The target was the bacterial bleomycin resistance protein.

Target sequence: MKLIEVIPCLRIFDEQKAREFYIEFLEFTVDWEHKFEDDFPIYMQIAKGDCHLHLTEHHGDGCPGSSLIIDMKGLEAYQQTLLSKEYKYARPGFEKTEWGTLEMAISDPFGNRLTFSERLQ

Starting minibinder sequence: GPSARYRAMARALIEYRRQVRTSDDELERRGAEFGLRLGLRIADDYLPDPADRRRFKRLRRELMQ

Here is the predicted structure of the unmutated complex.
């Protein structure tokens, strides 16, 4: 038996704000989305590299205020890219932790916290 | 007749099944598989008319064949 992957499902409350934050700002891409009509809740799978997330407006899929740690490489360059975009909702910095990681914490518009973490060698 | 909600859901689910069976794109097929699961899960929440729920039960059986 071998577990392969977990895909976190994040609760969102506004499709346009989610796209501005996850796609336009964080530069995730959309793998697929499902919305049966314009007034229906959206469900999306988004990706950046090998990292996959689900974003859901459906009730019952998840609770607001989730917290994720996302391990990555190239955090400093990514943070510089985000700063250069002049995005009005967030200007994240990063810090070096006492246990040997670089970390950049950012919250989406819905209270979900994303901590990007890169282990220093 | 069927409601606009029923027609939208039915059209989407029929297309998802077609994509699962015929698409050459793995990501499209996996997305369509999830779309089928999602629609089957939420139908009762979004189809308040009992006649549409009965139509949906028949559609579901057809989709699963």
């Amino acid at each position: 038996m071998k577990l392969i992957e977990v895909i976190p499902c994040l609760r969102i409350f506004d499709e346009q704000k989610a796209r501005e934050f996850y796609i336009e700002f964080l530069e995730f891409t959309v793998d697929w989305e499902h919305k049966f009509e314009d007034d229906f809740p959206i469900y999306m799978q988004i990706a950046k590299g090998d990292c996959h997330l689900h974003l859901t407006e459906h009730h019952g899929d998840g609770c607001p205020g989730s917290s994720l740690i996302i391990d990555m490489k190239g955090l400093e360059a990514y943070q510089q890219t985000l700063l250069s975009k002049e995005y009005k909702y967030a200007r994240p910095g990063f810090e070096k932790t006492e246990w040997g990681t670089l970390e950049m914490a950012i919250s989406d518009p819905f209270g979900n916290r994303l901590t990007f973490s890169e282990r220093l060698q | 007749g069927p409601s606009a909600r029923y027609r939208a859901m039915a059209r989407a689910l029929i297309e998802y099944r077609r994509q699962v069976r015929t698409s050459d794109d793995e990501l499209e097929r996996r997305g369509a598989e999830f779309g089928l699961r999602l629609g089957l899960r939420i139908a009762d929440d979004y189809l308040p008319d009992p006649a549409d729920r009965r139509r949906f039960k028949r559609l579901r059986r057809e989709l699963m064949q």

All structures and changes in binding described here were computed from predicted interfaces, not measured.

The first mutant, F34D/L40E/Y46Q, was predicted to be a far worse binder than the starting design and could not be placed reliably on the target. In the binder's second helix, Phe34 had rested against target Trp32, Tyr43 and His54, and Tyr46 against target Phe40, Pro41 and His58, while Leu40 had no lasting contact. Putting a carboxylate among aromatic rings was plausibly costly, although the substitutions were not separated.

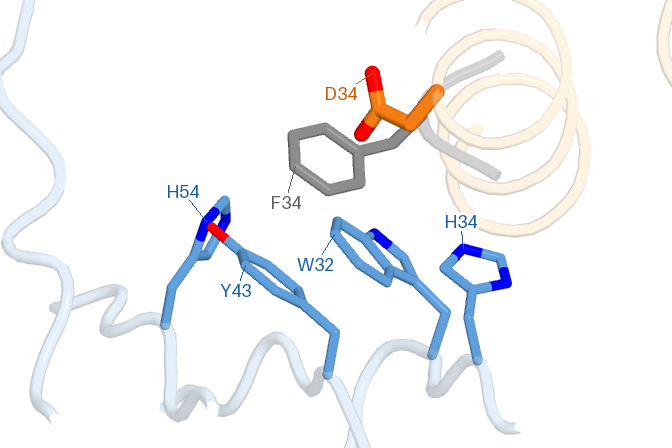
F34D, overlaid on the earlier pose, with target Trp32, His34, Tyr43 and His54 (old side chain gray, new orange, target residues blue). Each close-up shows one of several predicted models, with close polar atoms joined by dashes; a bond that most other predictions lack is treated as absent in the text.

Against the incumbent, still the starting design, L27F/L38E/G39V gave much weaker predicted binding. No dependable pose emerged. Binder Leu27 had lain against target Asp31 and Trp32, Leu38 against target Phe36, Tyr43 and His58, and Gly39 had grazed target Phe36. A buried charge at position 38 or crowding at position 39 could have been responsible.

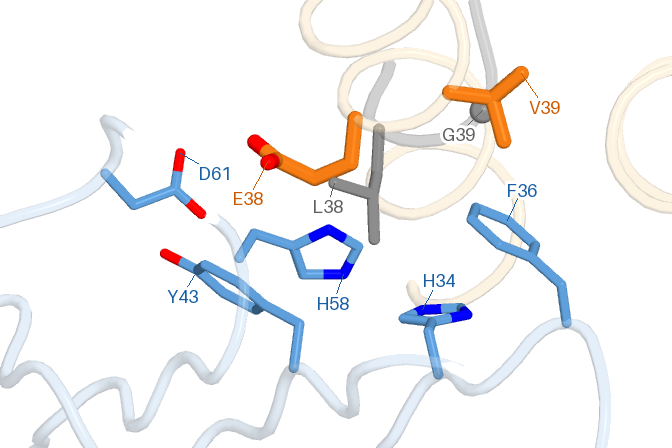
L38E and G39V with target His34, Phe36, Tyr43, His58 and Asp61.

With L27R/F34Y/I42K, the complex was predicted to form less readily. The binder's Arg27 and Lys42 made salt bridges to target Asp31 and Asp61, respectively, and Lys42 hydrogen-bonded to the backbone of target His59. However, position 27 lost target Trp32, Tyr34 lost target Tyr43, and position 42 no longer packed against target Phe36 and His58. The new polar contacts apparently did not compensate for the lost packing.

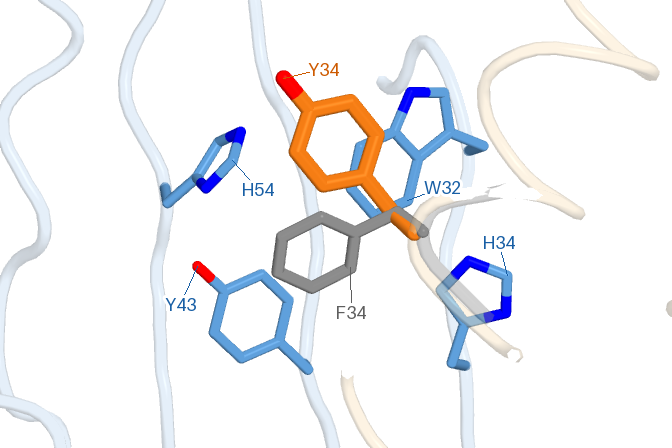
F34Y with target Trp32, His34, Tyr43 and His54.

The A4H mutant was modelled as gripping the target about as tightly as the incumbent. Near the start of the binder's first helix, Ala4 had only brushed target Glu37, whereas histidine packed against it and formed a hydrogen bond. Such a bond, probably exposed and competing with water, may be worth little.

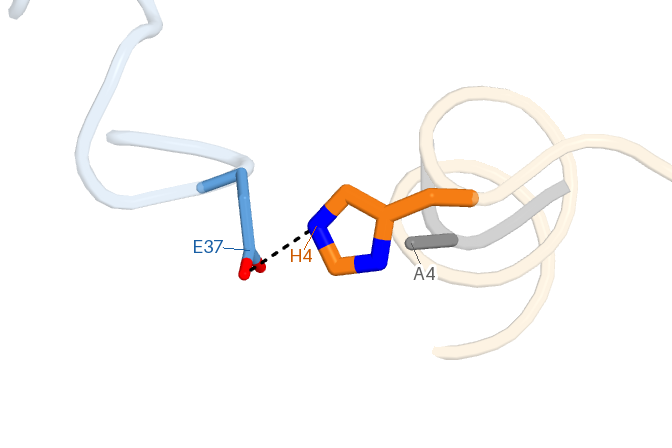
A4H with target Glu37.

F34M/I42M was expected to weaken binding. Binder Met34 kept target Trp32 and Tyr43 but lost His54, and Met42 kept target His58 but lost Phe36. The backbone hydrogen bond from binder Gly35 to target His34 also disappeared. Both new side chains were hydrophobic, suggesting that shape mattered as well.

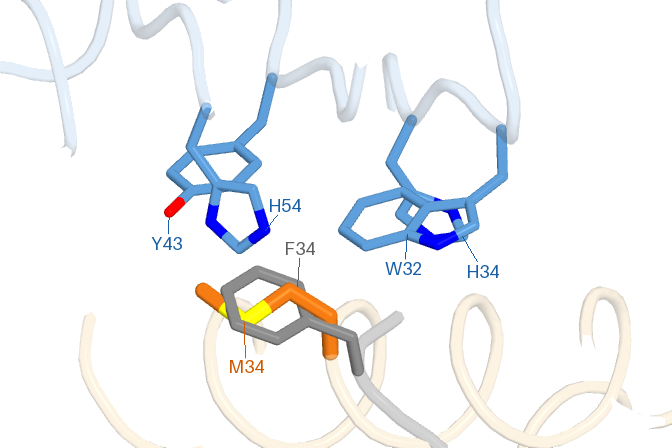
F34M with target Trp32, His34, Tyr43 and His54.

Y46Q alone was predicted to be a roughly neutral change. Glutamine retained the contact with target Phe40 and gave up Pro41 and His58, while binder Leu13 settled against target Phe36. The ring at position 46 thus seemed dispensable, pointing to F34D or L40E as the main liability of the first mutant.

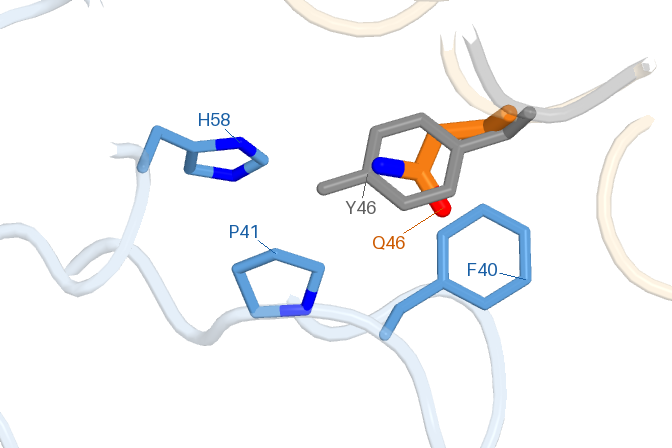
Y46Q with target Phe40, Pro41 and His58.

Relative to the incumbent, L13M/Y16F/F34E had weaker computed binding. In the binder's first helix, Met13 lost leucine's glancing contact with target Phe36, and Phe16 still packed against target His34 and Phe36 but lacked tyrosine's hydrogen bond to His34. Binder Glu34 reached only target Trp32, again suggesting that an acid suited this aromatic patch poorly.

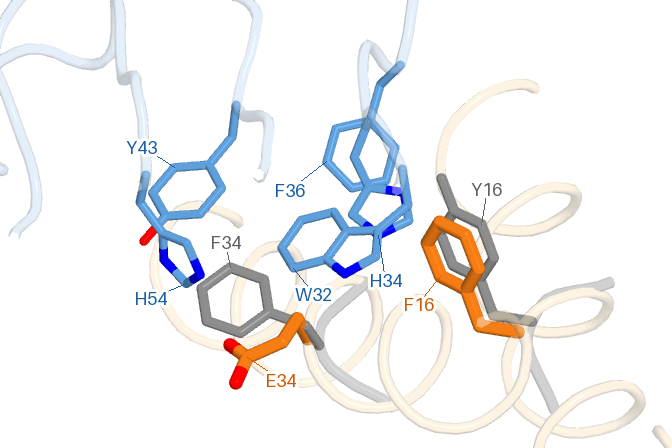
F34E and Y16F with target Trp32, His34, Phe36, Tyr43 and His54.

With G35D/Y46R, the complex was expected to form far less readily. The binder had no well-defined pose. Its Gly35 had approached closely enough for the backbone to hydrogen-bond to target His34, probably leaving no room for aspartate. Since position 46 had tolerated glutamine, G35D was the likelier cause, though arginine may have contributed.

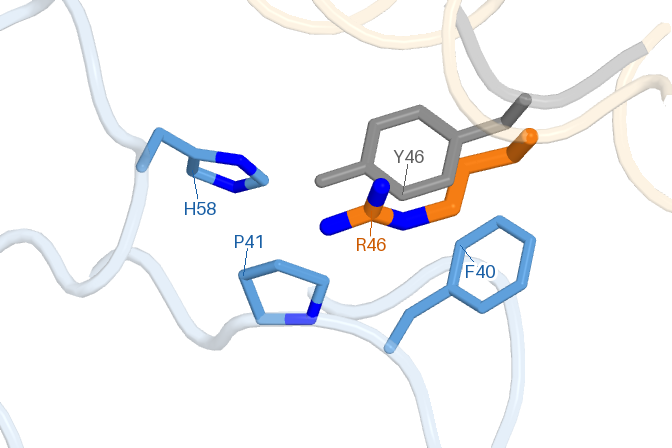
Y46R with target Phe40, Pro41 and His58.

The Y16Q/L27P mutant was predicted to hold the target less tightly. Binder Gln16 kept the hydrogen bond to target His34 and the contact with Phe36, but no longer packed against the histidine. Binder Pro27 retained target Trp32 and lost Asp31. Proline may have distorted the second helix, as nearby Gly31 lost its backbone hydrogen bond to target His34.

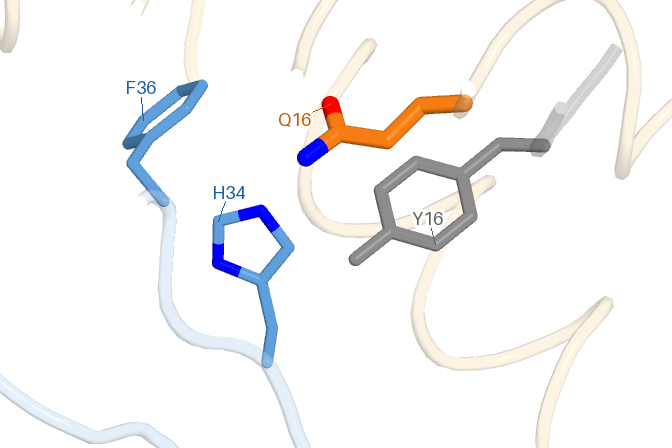
Y16Q with target His34 and Phe36.

I14T/Y16L/Y46E was expected to strengthen binding, and the mutant became the incumbent. Binder position 14 had no persistent target contact before or after. Leu16 packed against target His34 without tyrosine's hydrogen bond, and Glu46 kept only target Phe40. Binder Leu13 gained packing against target Phe36 while Met9 lost it. These contacts did not explain the gain, which could not be assigned to any one substitution.

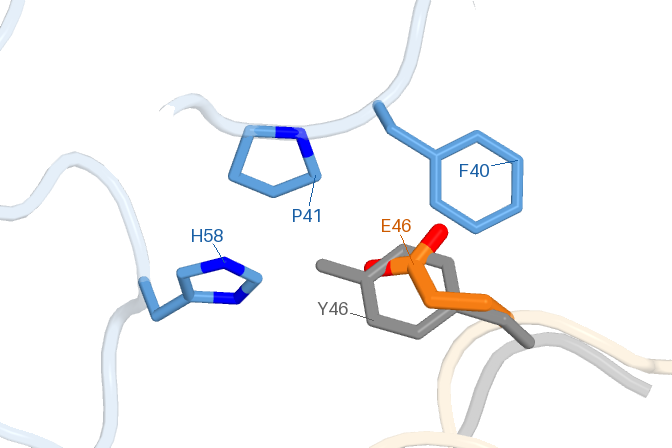
Y46E with target Phe40, Pro41 and His58.

L38F/R60Y was predicted to give a better binder and was carried forward. Binder Phe38 kept leucine's contacts with target Phe36, Tyr43 and His58 and extended to target Pro41 and Ile42. Binder Met9 regained target Phe36, although Phe34 lost target Tyr43. Position 60, in the third helix, had no regular target contact in either form, so fuller occupation of the aromatic pocket by Phe38 was the more plausible, but unisolated, cause.

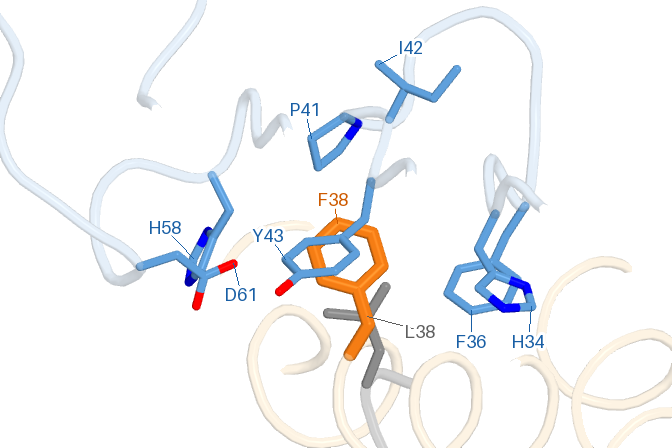
L38F with target His34, Phe36, Pro41, Ile42, Tyr43, His58 and Asp61.

Compared with this incumbent, I42S had much weaker predicted binding. The binder's isoleucine had spanned target Phe36, Phe40, Pro41 and His58, whereas serine reached only Phe36. Binder Gly31 and Gly35 also lost their backbone hydrogen bonds to target His34. The branched hydrophobic side chain therefore appeared to help seat the whole second helix.

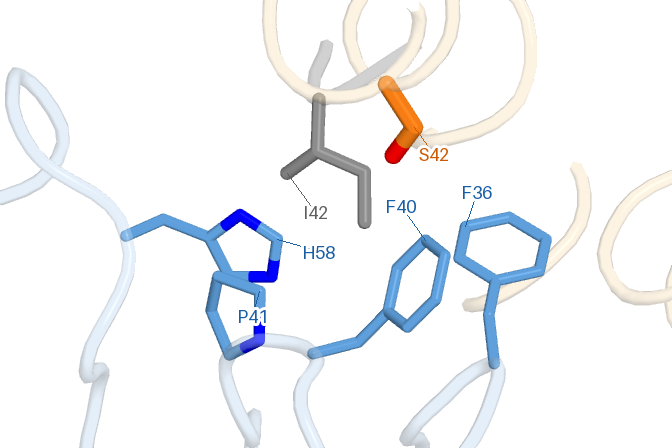
I42S with target Phe36, Phe40, Pro41 and His58.

With R41Q, the complex was modelled as forming far less readily. No trustworthy pose was obtained. Binder Arg41, in the second helix, had formed a salt bridge with target Asp61, which the shorter, neutral glutamine could not reproduce. This single substitution suggested that the charge pair was an important anchor.

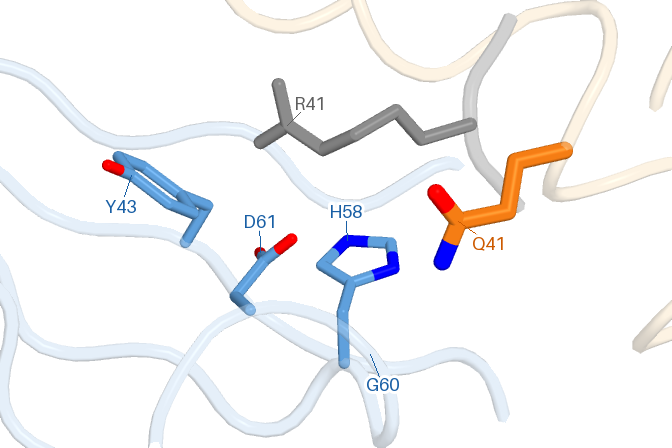
R41Q with target Tyr43, His58, Gly60 and Asp61.

The F34R/G35W/R37A mutant was predicted to grip the target far less tightly. Its placement was uncertain. The substitutions removed the binder ring lying against target Trp32 and His54 and introduced a bulky indole where Gly35 had met target His34. Either could have displaced the helix, whereas binder Arg37 had no stable target contact to lose.

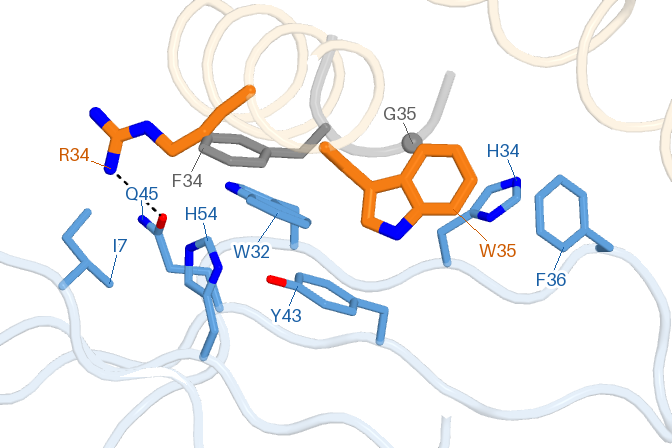
G35W and F34R with target Ile7, Trp32, His34, Phe36, Tyr43, Gln45 and His54.

A32I/F38N/R41Q was expected to make binding much weaker. None of the new residues stayed in contact with the target. The binder lost Ala32's light touch on target His34, Phe38's packing in the pocket around target Phe36, Tyr43 and His58, and Arg41's salt bridge to target Asp61. R41Q alone had been very damaging, so the cost of the other substitutions remained unresolved.

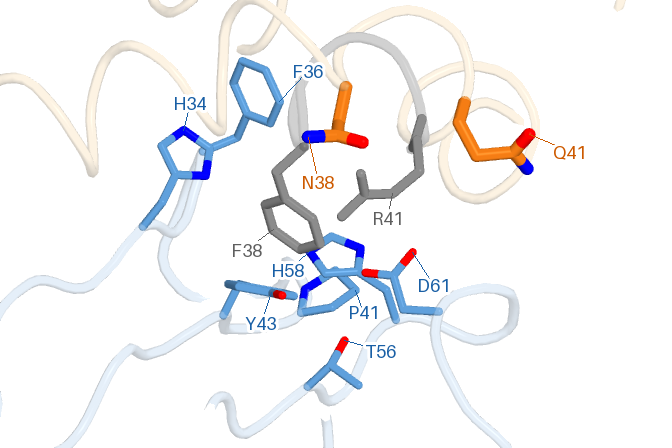
F38N and R41Q with target His34, Phe36, Pro41, Tyr43, Thr56, His58 and Asp61.

D45S was predicted to yield a better binder, and it was retained. Late in the binder's second helix, Asp45 had hydrogen-bonded to target His59, whereas serine only skimmed target His58 and His59. The contacts offered no explanation, although removing a negative charge near an acidic target surface may have helped.

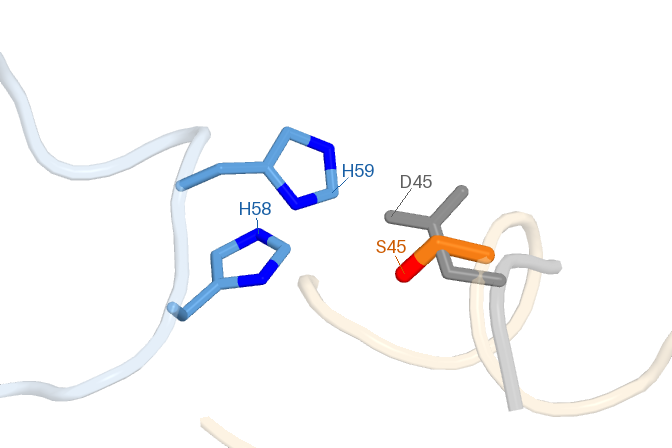
D45S with target His58 and His59.

Set against the new incumbent, A32Y/F34M had weaker computed binding. Binder Tyr32, like alanine, made only marginal contact with target His34. Met34 kept target Trp32 but again lost His54, and binder Leu27 slipped off Trp32. Methionine seemed an incomplete replacement for the flat ring, though it was never tested alone.

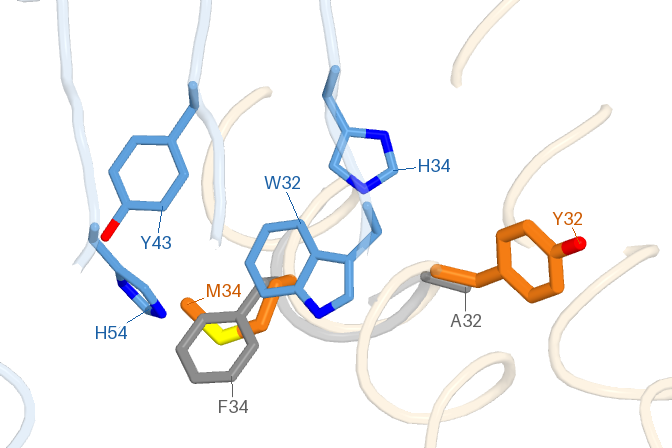
F34M and A32Y with target Trp32, His34, Tyr43 and His54.

With L16Q, the complex was expected to form far less readily. In this incumbent, binder Leu16 packed against target Phe36, and glutamine exchanged that contact for a hydrogen bond to target His34. Binder Leu13 also lost target Phe36, Gly31 its backbone bond to target His34, and Phe34 its contact with target His54. Nonpolar packing at position 16 appeared more valuable than the hydrogen bond.

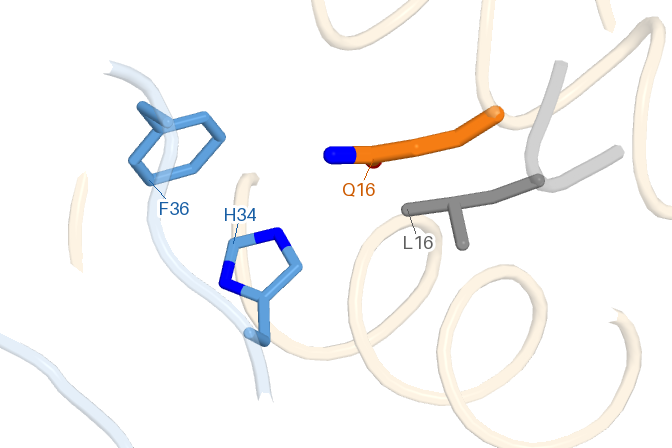
L16Q with target His34 and Phe36.

The best design overall combined I14T, Y16L, L38F, D45S, Y46E and R60Y. It had a confidently modelled interface and was predicted to bind far better than the starting design.

Final sequence: GPSARYRAMARALTELRRQVRTSDDELERRGAEFGLRFGLRIADSELPDPADRRRFKRLYRELMQ

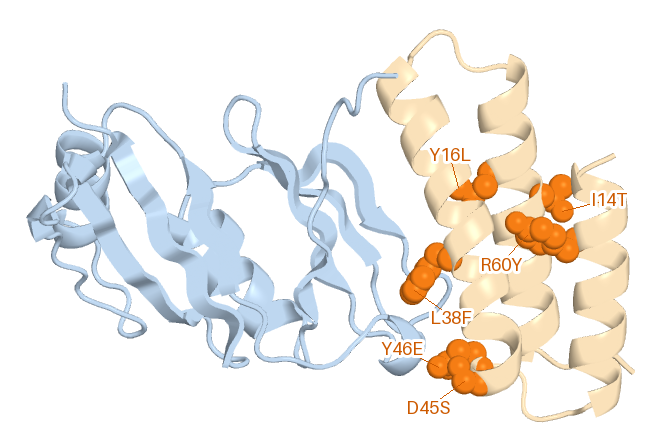
The final complex, with the target pale blue, the binder pale orange and the side chains that differ from the start as orange spheres.

Overall, the predictions favored close hydrophobic packing against the target's aromatic residues, anchored by a salt bridge from binder Arg41 to target Asp61. On the binder's second helix, they favored phenylalanine at 34 against target Trp32 and His54, phenylalanine at 38 in the pocket lined by target Phe36, Tyr43 and His58, and isoleucine at 42 beside target Phe40 and Pro41. Binder Leu27 covered target Trp32, and glycines at 31 and 35 let the backbone approach target His34. On the first helix, nonpolar Met9, Ala12, Leu13 and Leu16 covered target Phe36. Binder position 46 tolerated glutamine or glutamate, and serine was preferred to aspartate at 45.

The predictions disfavored glutamine at 16 or 41 and serine at 42. Mutants with several substitutions also argued against charged or polar residues at 34 and 38, methionine at 34, a side chain at 35 and proline at 27. Added hydrogen bonds and salt bridges generally did not make up for lost packing.